# Working through side-chain replacements in a minibinder against an Actinoplanes VHL beta domain protein

The target was an Actinoplanes protein containing a von Hippel-Lindau disease tumour suppressor beta domain. Its site was a set of strands and neighbouring loops, with hydrophobic side chains and exposed backbone among charged residues.

Target sequence: MNMLARAATAAVGVIAGTAFGACPASATIEPPRDPVPYLLVGVHRKLCGALSSQQIDQTEILLSVANRSRKPAILYWHNTSGGRESGRLIPANGTANYTTYRGHVWEVASGDGTCLSQYVIADDSTRSHIGLS

Starting minibinder, 87 residues: VSLSDEDEDELELYARMMAIMKMLTKNNPQPVTPEIRRAAREAYRRGGFEGVKEAMLEEARRNGWKDLSPEEVDEWHRSVLEERRAR

This is the structural model for those sequences.
């Protein structure tokens, strides 16, 4: 029943950006910026690389990822060899939820597959969150 | 069987999106291989860009991409296309 996770998205879009609709003349309006973290809980941000998930213990960690940016993002899990697995598109204003483990590595990529940031679930996490904007 | 330049560019964009879905073992973007291009072109012959989108959804399922919907493919495609057209 994956619809429950998608229906729980608090899609309060703040699209009243009259401040940004004022000048299409200086060019095409710049494309939306890539998602960047604005709120991190229970994770350590890392540079993009081939970081391997190294499970610390068997504690199940609920990971939520909220994309409040105006662009879709791709979320990957890194396997134990540091390779990307099981991608998921997180649409603009979308949220996704996972069960993961301490020491696991998750990657946020742009829609074109370019890594933007990576996150290791903290050794002492009880619940983790990646908030993007 | 000649596509316009604009249609060729759009088909290549879809082929790129298909390649992204095949990133199972590397951090670097997967290149668009001849096999991926052939798959995209054959899907186009079958049903135009709607056929390509159907092929993408099938590829997503085969590669473990959870919960990708046709509407999300449209959003993804539009986002990448708008980024390309903006400077």
């Amino acid at each position: 029943m994956n619809m429950l996770a998608r229906a729980a998205t608090a899609a309060v879009g703040v699209i009243a950006g009259t401040a940004f609709g004022a000048c299409p003349a200086s060019a095409t309006i710049e494309p939306p910026r890539d998602p960047v973290p604005y709120l991190l809980v229970g994770v350590h941000r890392k540079l993009c690389g081939a970081l391997s998930s190294q499970q610390i213990d068997q504690t199940e960690i609920l990971l939520s990822v909220a994309n409040r940016s105006r662009k879709p993002a791709i979320l990957y899990w890194h396997n134990t060899s540091g390779g990307r697995e099981s991608g998921r598109l997180i649409p603009a204003n979308g949220t996704a939820n996972y069960t993961t483990y301490r020491g696991h590595v998750w990657e946020v990529a742009s829609g074109d597959g370019t890594c933007l940031s990576q996150y290791v679930i903290a050794d002492d996490s009880t619940r983790s969150h990646i908030g993007l904007s | 069987v000649s596509l316009s330049d604009e249609d060729e560019d759009e088909l290549e964009l879809y082929a790129r999106m298909m390649a992204i879905m095949k990133m199972l073992t590397k951090n670097n973007p997967q290149p668009v291989t001849p096999e991926i291009r052939r798959a995209a072109r054959e899907a186009y012959r079958r049903g135009g860009f709607e056929g390509v989108k159907e092929a993408m959804l099938e590829e997503a399922r085969r590669n473990g991409w959870k919960d990708l919907s046709p509407e999300e493919v449209d959003e993804w495609h539009r986002s990448v296309l708008e980024e390309r057209r903006a400077r």

Initially, binder Ile20, Trp65 and Trp76 lay across the surface around target Ile74, Tyr76, Leu89 and Gly111 to Gly113. Binder Asp67 and Glu83 formed salt bridges with target Arg88 and Lys71, respectively.

None of these binders was made or assayed; all structures and binding effects are predictions. A script chose the replacements, and each trial was built on and compared with the best sequence so far, called the working design.

## Trial 1

Predicted affinity increased with p.Arg16Lys/p.Met23Gly/p.His77Tyr, which became the working design. Binder loop residue Met23 had rested against target Arg84, whereas glycine only grazed it. The binder shifted, and its Thr25 and Lys26 engaged that arginine, perhaps because glycine let the loop rearrange. Binder position 16 stayed peripheral and position 77 had no lasting contact.

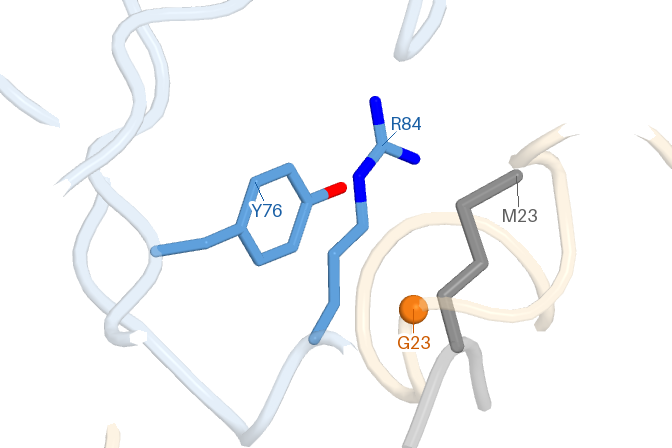
p.Met23Gly beside target Tyr76 and Arg84, with the old side chain gray, the new residue orange and target residues blue. Each close-up shows one of several predicted models, with close polar atoms joined by dashes; only those that persist from model to model count as bonds in the text.

## Trial 2

The variant p.Trp76Arg/p.Glu82Asp/p.Glu83Ala/p.Arg87Tyr was expected to be a much weaker binder. It could not be placed reliably on the target. In binder helix 4, Trp76 had covered target Ile74 and Leu89 and hydrogen-bonded to the Gly111 backbone. Arginine probably suited that hydrophobic patch poorly, although the salt-bridging side chains of binder Glu83 and Arg87 were also removed.

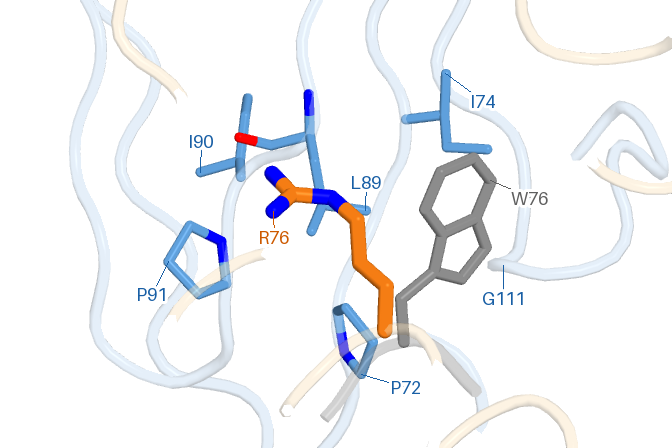
p.Trp76Arg among target Pro72, Ile74, Leu89 and Gly111.

## Trial 3

Together, p.Asn63Gln/p.Trp65Phe/p.Glu82Met were predicted to impair binding severely. Binder loop residue Trp65 had spanned target Ile74 and Ser86 to Leu89, hydrogen-bonding to the Gly87 backbone, while the binder's Asn63 backbone bonded to target Ser86. Phenylalanine lacks a side-chain donor, but with no dependable model of the complex, the cause remained open.

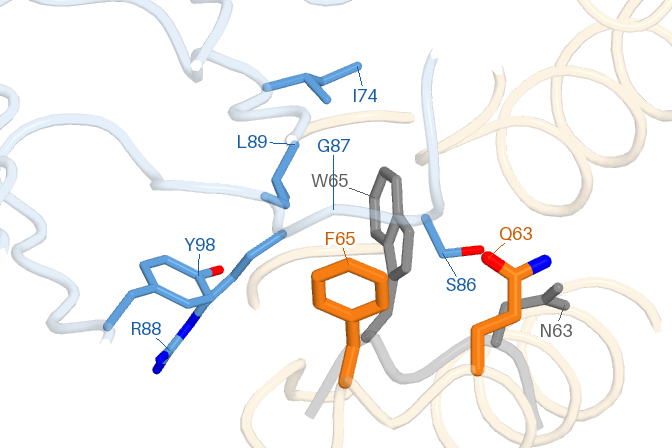
p.Asn63Gln/p.Trp65Phe near target Ile74 and Ser86 to Leu89.

## Trial 4

With p.Asp67Glu/p.Glu72Lys/p.Glu82Tyr, predicted affinity decreased. Lengthening binder loop residue Asp67 preserved its charge, yet its salt bridge to target Arg88 disappeared. Binder Lys72 still met target Pro91, and the new tyrosine reached target Pro31. The binder also moved, separating its Trp65 from target Ile74 and its Glu75 from target Pro91 and Ala92. These losses may have outweighed the gains.

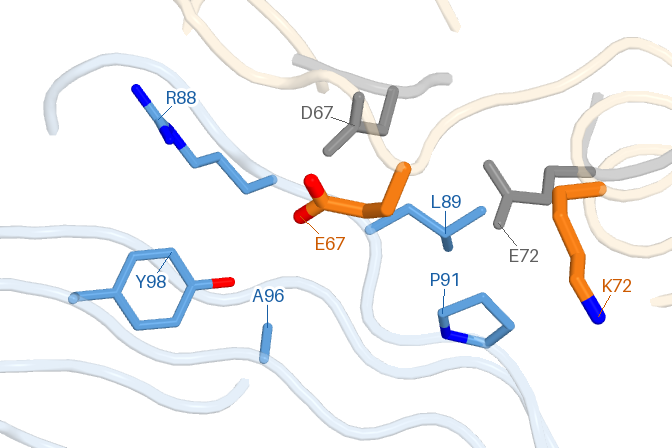
p.Asp67Glu/p.Glu72Lys beside target Arg88, Leu89 and Pro91.

## Trial 5

The combination p.Ile20His/p.Lys26Tyr/p.Glu72Met/p.Glu83His was expected to reduce affinity sharply. No convincing binding arrangement emerged. Ile20, in binder helix 1, had nestled against target Asp112 and Gly113, where a polar ring may have fitted badly. The replacements also removed the binder lysine that bonded to target Gly49 and His78, and the acid paired with target Lys71.

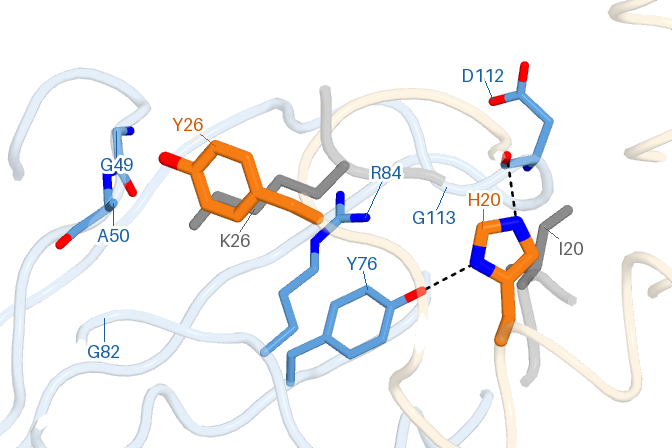
p.Ile20His/p.Lys26Tyr with target Gly49, Tyr76, Arg84 and Asp112.

## Trial 6

Predicted affinity fell steeply with p.Met21Ser/p.Gly23Asp/p.Thr25Leu/p.Val80His, and the binder's position became uncertain. Leucine could not supply the hydroxyl of binder Thr25, a residue that had hydrogen-bonded to target Arg84. Replacing Gly23 might also have restricted the same binder loop. Binder Met21 and Val80 had made little or no target contact.

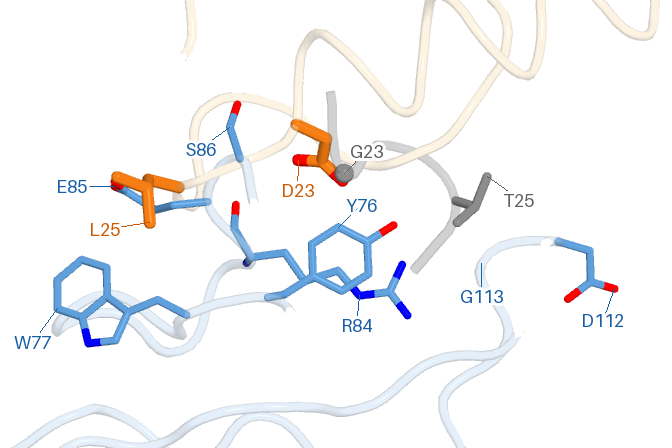
p.Gly23Asp/p.Thr25Leu near target Tyr76, Arg84 and Glu85.

## Trial 7

The pair p.Ile20Arg/p.Lys66Tyr was predicted to impair binding greatly. No trustworthy complex was obtained. Binder Lys66 had only brushed target Arg88, making position 20 the likelier cause. Although target Asp112 offered an opposite charge, a long arginine probably could not reproduce isoleucine's compact packing.

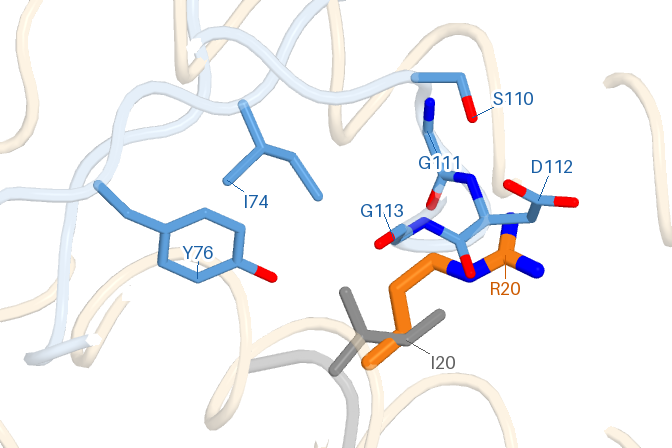
p.Ile20Arg beside target Ile74, Tyr76, Asp112 and Gly113.

## Trial 8

A much weaker binder was expected from p.Ile20Ser/p.Asp67Glu/p.Val80Lys. Its contacts could not be assigned reliably. Binder Ile20 had bonded to target Tyr76 through its backbone, which serine retained, but serine offered little hydrophobic surface. The change at binder Asp67 may also have disturbed the salt bridge to target Arg88, as in trial 4.

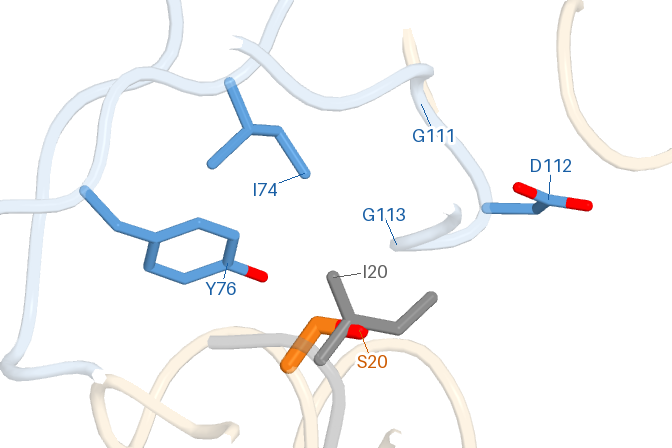
p.Ile20Ser with target Ile74, Tyr76 and Gly111 to Gly113.

## Trial 9

Introducing p.Lys16Phe/p.Lys26Glu/p.Glu72Gln/p.Glu75Ser was expected to reduce affinity substantially. The modelling found no clear placement. Reversing the charge of binder Lys26 removed a side-chain donor near the target Gly49 backbone. In binder helix 4, serine may have been too short to reach target Pro91 and Ala92 as glutamate had.

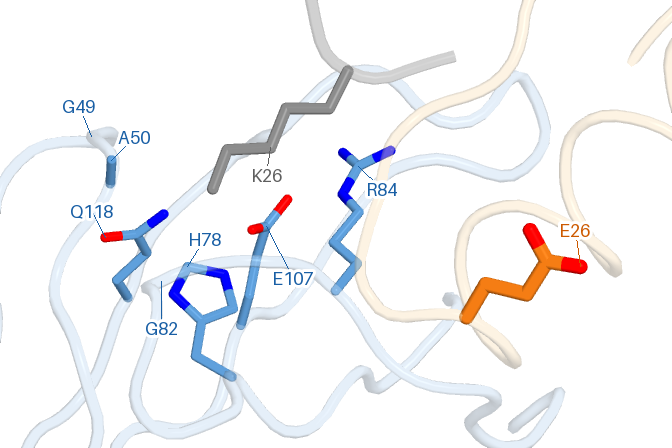
p.Lys26Glu near target Gly49, His78 and Arg84.

## Trial 10

For p.Trp65Val/p.Glu75His, predicted affinity decreased greatly, and the bound geometry was unresolved. Both original binder residues had combined packing with a hydrogen bond to target backbone, at Gly87 and Ala92 respectively. Short, branched valine may have fitted poorly along target Arg88 and Leu89, but either replacement could have been responsible.

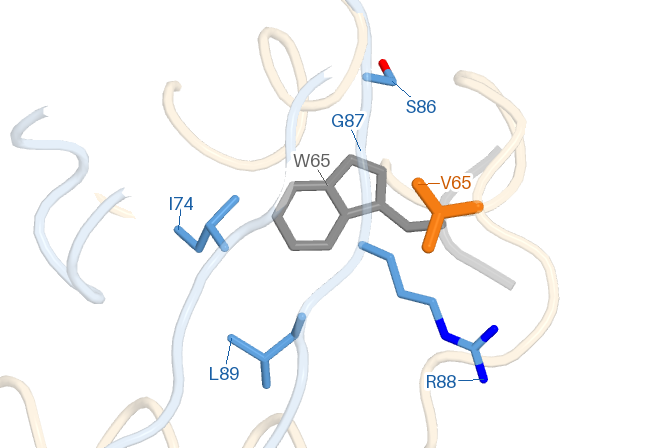
p.Trp65Val beside target Ile74 and Ser86 to Leu89.

## Trial 11

The variant p.Ile20Val/p.Asn28Gly/p.Pro29Lys/p.Glu72Asp was expected to be a much stronger binder and became the working design. Binder Val20 kept isoleucine's contacts and added target Ile74, suggesting that a smaller branched side chain seated well here. Binder Val80 settled against target Gly111, while binder Asp72 only skimmed target Pro91.

Binder positions 28 and 29 had no persistent contacts but may have reshaped their loop, whose Thr25 and Lys26 lost interactions with target Arg84. The contacts alone did not explain so large a gain.

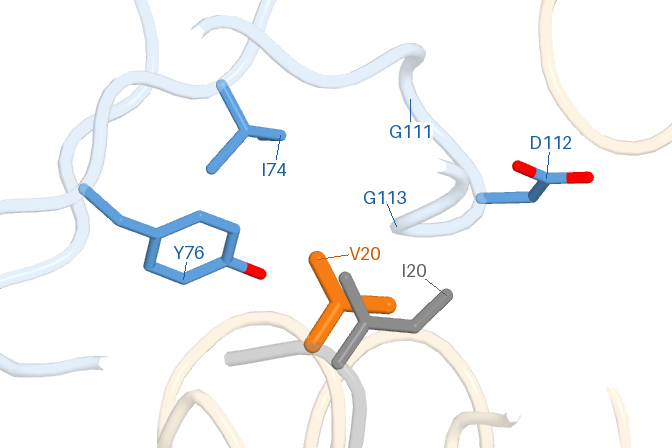
p.Ile20Val among target Ile74, Tyr76, Asp112 and Gly113.

## Trial 12

Predicted affinity dropped sharply with p.Val20Met/p.Glu75Trp/p.Glu82Ile. In a shifted complex, binder Met20 kept the backbone bond to target Tyr76 but lost target Ile74. Binder Trp75 spread over target Lys71, Pro72, Pro91 and Ala92 without glutamate's hydrogen bond, and binder Ile82 found no stable partner. Extra bulk apparently did not compensate for the altered fit.

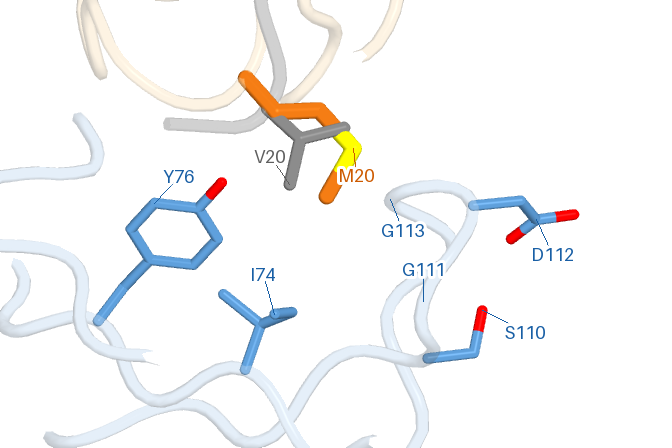
p.Val20Met near target Ile74, Tyr76 and Gly111 to Gly113.

## Trial 13

The set p.Gly64Met/p.Trp76Tyr/p.Glu82Met was predicted to impair binding severely. Binder Tyr76 retained tryptophan's contacts with target Ile74, Leu89 and Gly111, including the hydrogen bond. Binder Met64 remained marginal, and binder Met82 reached target Pro31. The binder shifted, but these contacts offered no clear explanation for the loss.

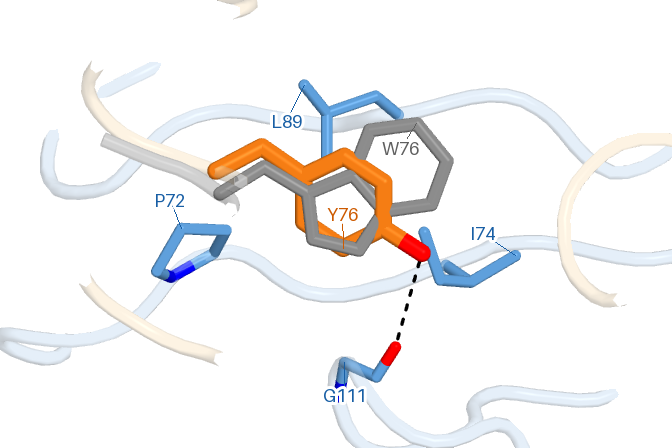
p.Trp76Tyr with target Pro72, Ile74, Leu89 and Gly111.

## Trial 14

With p.Trp65Met/p.Glu82Phe, predicted affinity was essentially unchanged, so the working design stayed. Binder Met65 lay along target Arg88 and Leu89 without tryptophan's bond to target Gly87. Binder Phe82 met target Pro31, and binder Leu68 gained target Pro91. Either the indole was dispensable or these additions offset its loss.

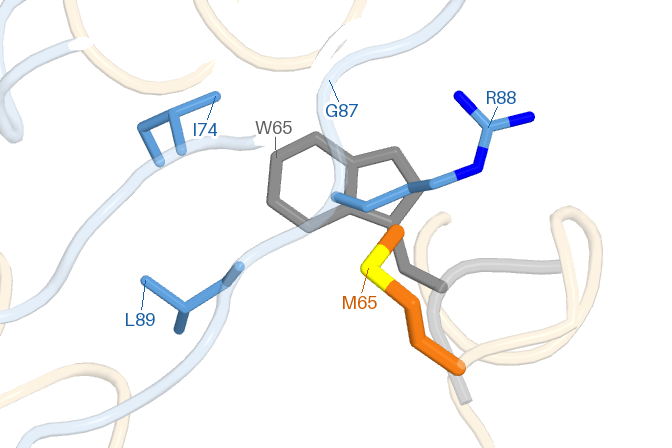
p.Trp65Met beside target Ile74, Gly87, Arg88 and Leu89.

## Trial 15

The replacements p.Leu24Asp/p.Thr25Ser/p.Trp76Ala/p.Ser79Gln were expected to reduce affinity greatly. No credible docking arrangement remained. Alanine removed both the broad ring and the side-chain donor of binder Trp76, a plausible main cause. Glutamine at binder position 79 might also have crowded target Pro72, whereas the two loop residues had only grazed target Arg84.

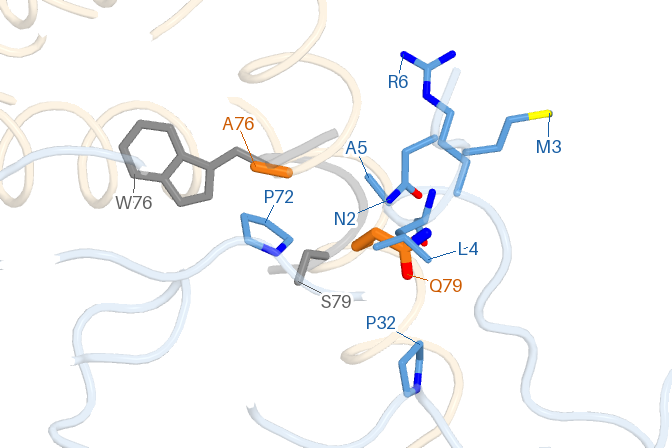
p.Trp76Ala/p.Ser79Gln with target Asn2 to Arg6, Pro32 and Pro72.

## Trial 16

The double replacement p.Glu75Arg/p.Glu82His was expected to give a far weaker binder. Binder Arg75 lost glutamate's bond to the target Ala92 backbone and found no substitute. Binder His82 engaged target Ile29 and Pro31 as the complex shifted. Those outlying contacts seemingly could not repay the disruption further along helix 4.

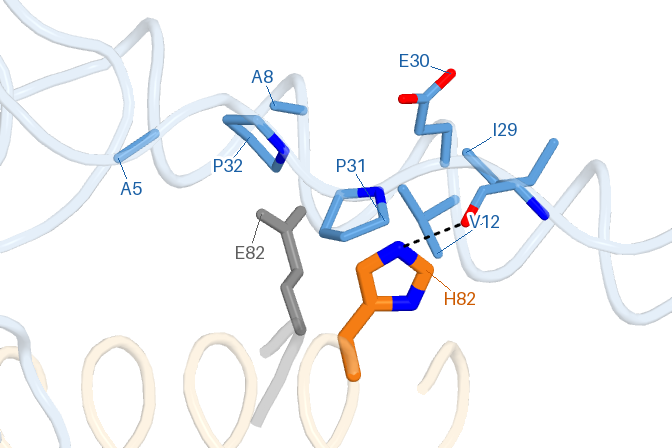
p.Glu82His near target Ile29, Glu30, Pro31 and Pro32.

## Trial 17

Together, p.Lys22Arg/p.Gly64Arg/p.Asp74Glu/p.Arg87Gln were expected to enhance affinity, and all were carried forward. None of these positions made more than a glancing contact before or after, so the effect was probably indirect. The repositioned binder regained its Thr25 hydrogen bond to target Arg84 and its Asp67 salt bridge to target Arg88, while its Asp72 met target Leu89.

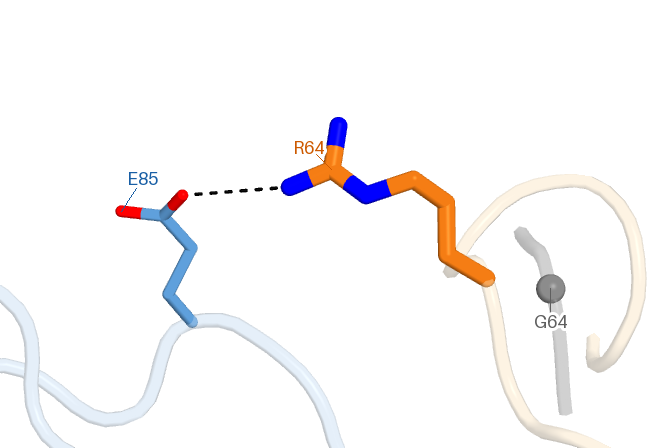
p.Gly64Arg shown with target Glu85.

## Trial 18

The pair p.Met21Gln/p.Trp65Asn was predicted to improve binding and was kept. Binder position 21, previously without a stable contact, formed a backbone-to-backbone hydrogen bond with target Gly87. Binder Asn65 gave up target Ile74 and Gly87 but stayed against Arg88 and Leu89, bonding to the latter's backbone.

The binder shifted, and its Asn63 gained contacts along target Ser86 to Arg88, although its Asp67 salt bridge was lost. A small amide may have allowed closer polar pairing than the bulky indole, but neither replacement was tried alone.

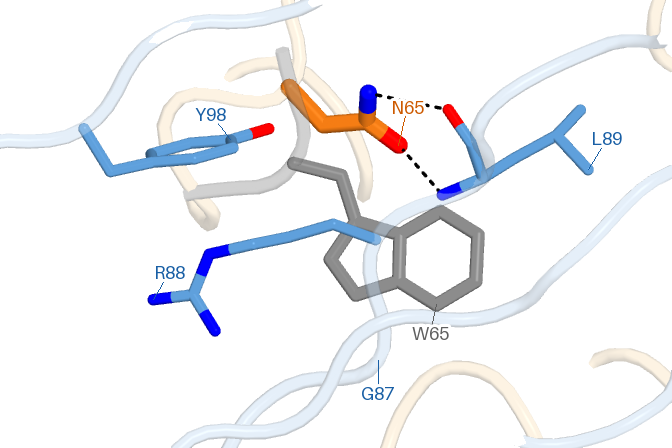
p.Trp65Asn beside target Gly87, Arg88, Leu89 and Tyr98.

## What this target wants from a binder

The best design combined trials 1, 11, 17 and 18 and was expected to be a much stronger binder than the start.

Final sequence: VSLSDEDEDELELYAKMMAVQRGLTKNGKQPVTPEIRRAAREAYRRGGFEGVKEAMLEEARRNRNKDLSPEDVEEWYRSVLEERRAQ

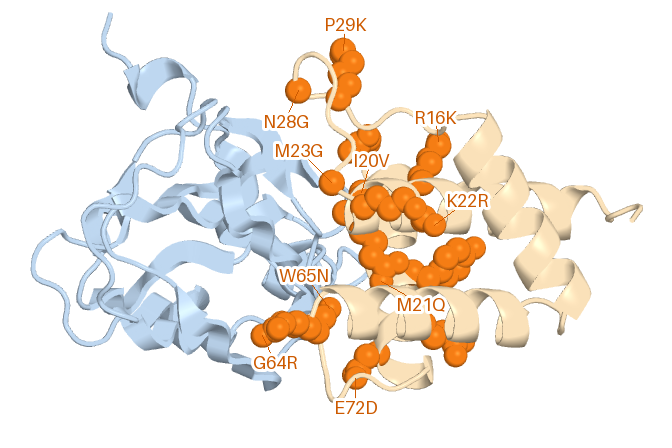
The final complex, with the target pale blue, the binder pale orange and side chains differing from the start as orange spheres.

Because replacements always came in groups, preferences at single positions remained inferences. The predictions favored two hydrophobic anchors on the binder. One was a compact branched residue at position 20, with valine in the best design, against target Ile74, Asp112 and Gly113. The other was Trp76, covering target Pro72, Ile74 and Leu89 while bonding to the Gly111 backbone. Binder Leu68, Asp72, Ser79 and Val80 supplied surrounding packing, and binder Glu83 paired with target Lys71.

Along target Ser86 to Leu89, the predictions favored hydrogen bonds, largely to target backbone, from binder Asn63, Asn65 and the main chain of Gln21. A large aromatic at binder position 65 was not required.

The predictions disfavored variants carrying polar or long side chains at binder position 20, and every variant that replaced binder Trp76, Glu83 or Glu75, although Glu75 was not among the final contacts. Reaching for target Pro31 with a bulkier binder residue 82 added contacts but never accompanied a gain in predicted affinity.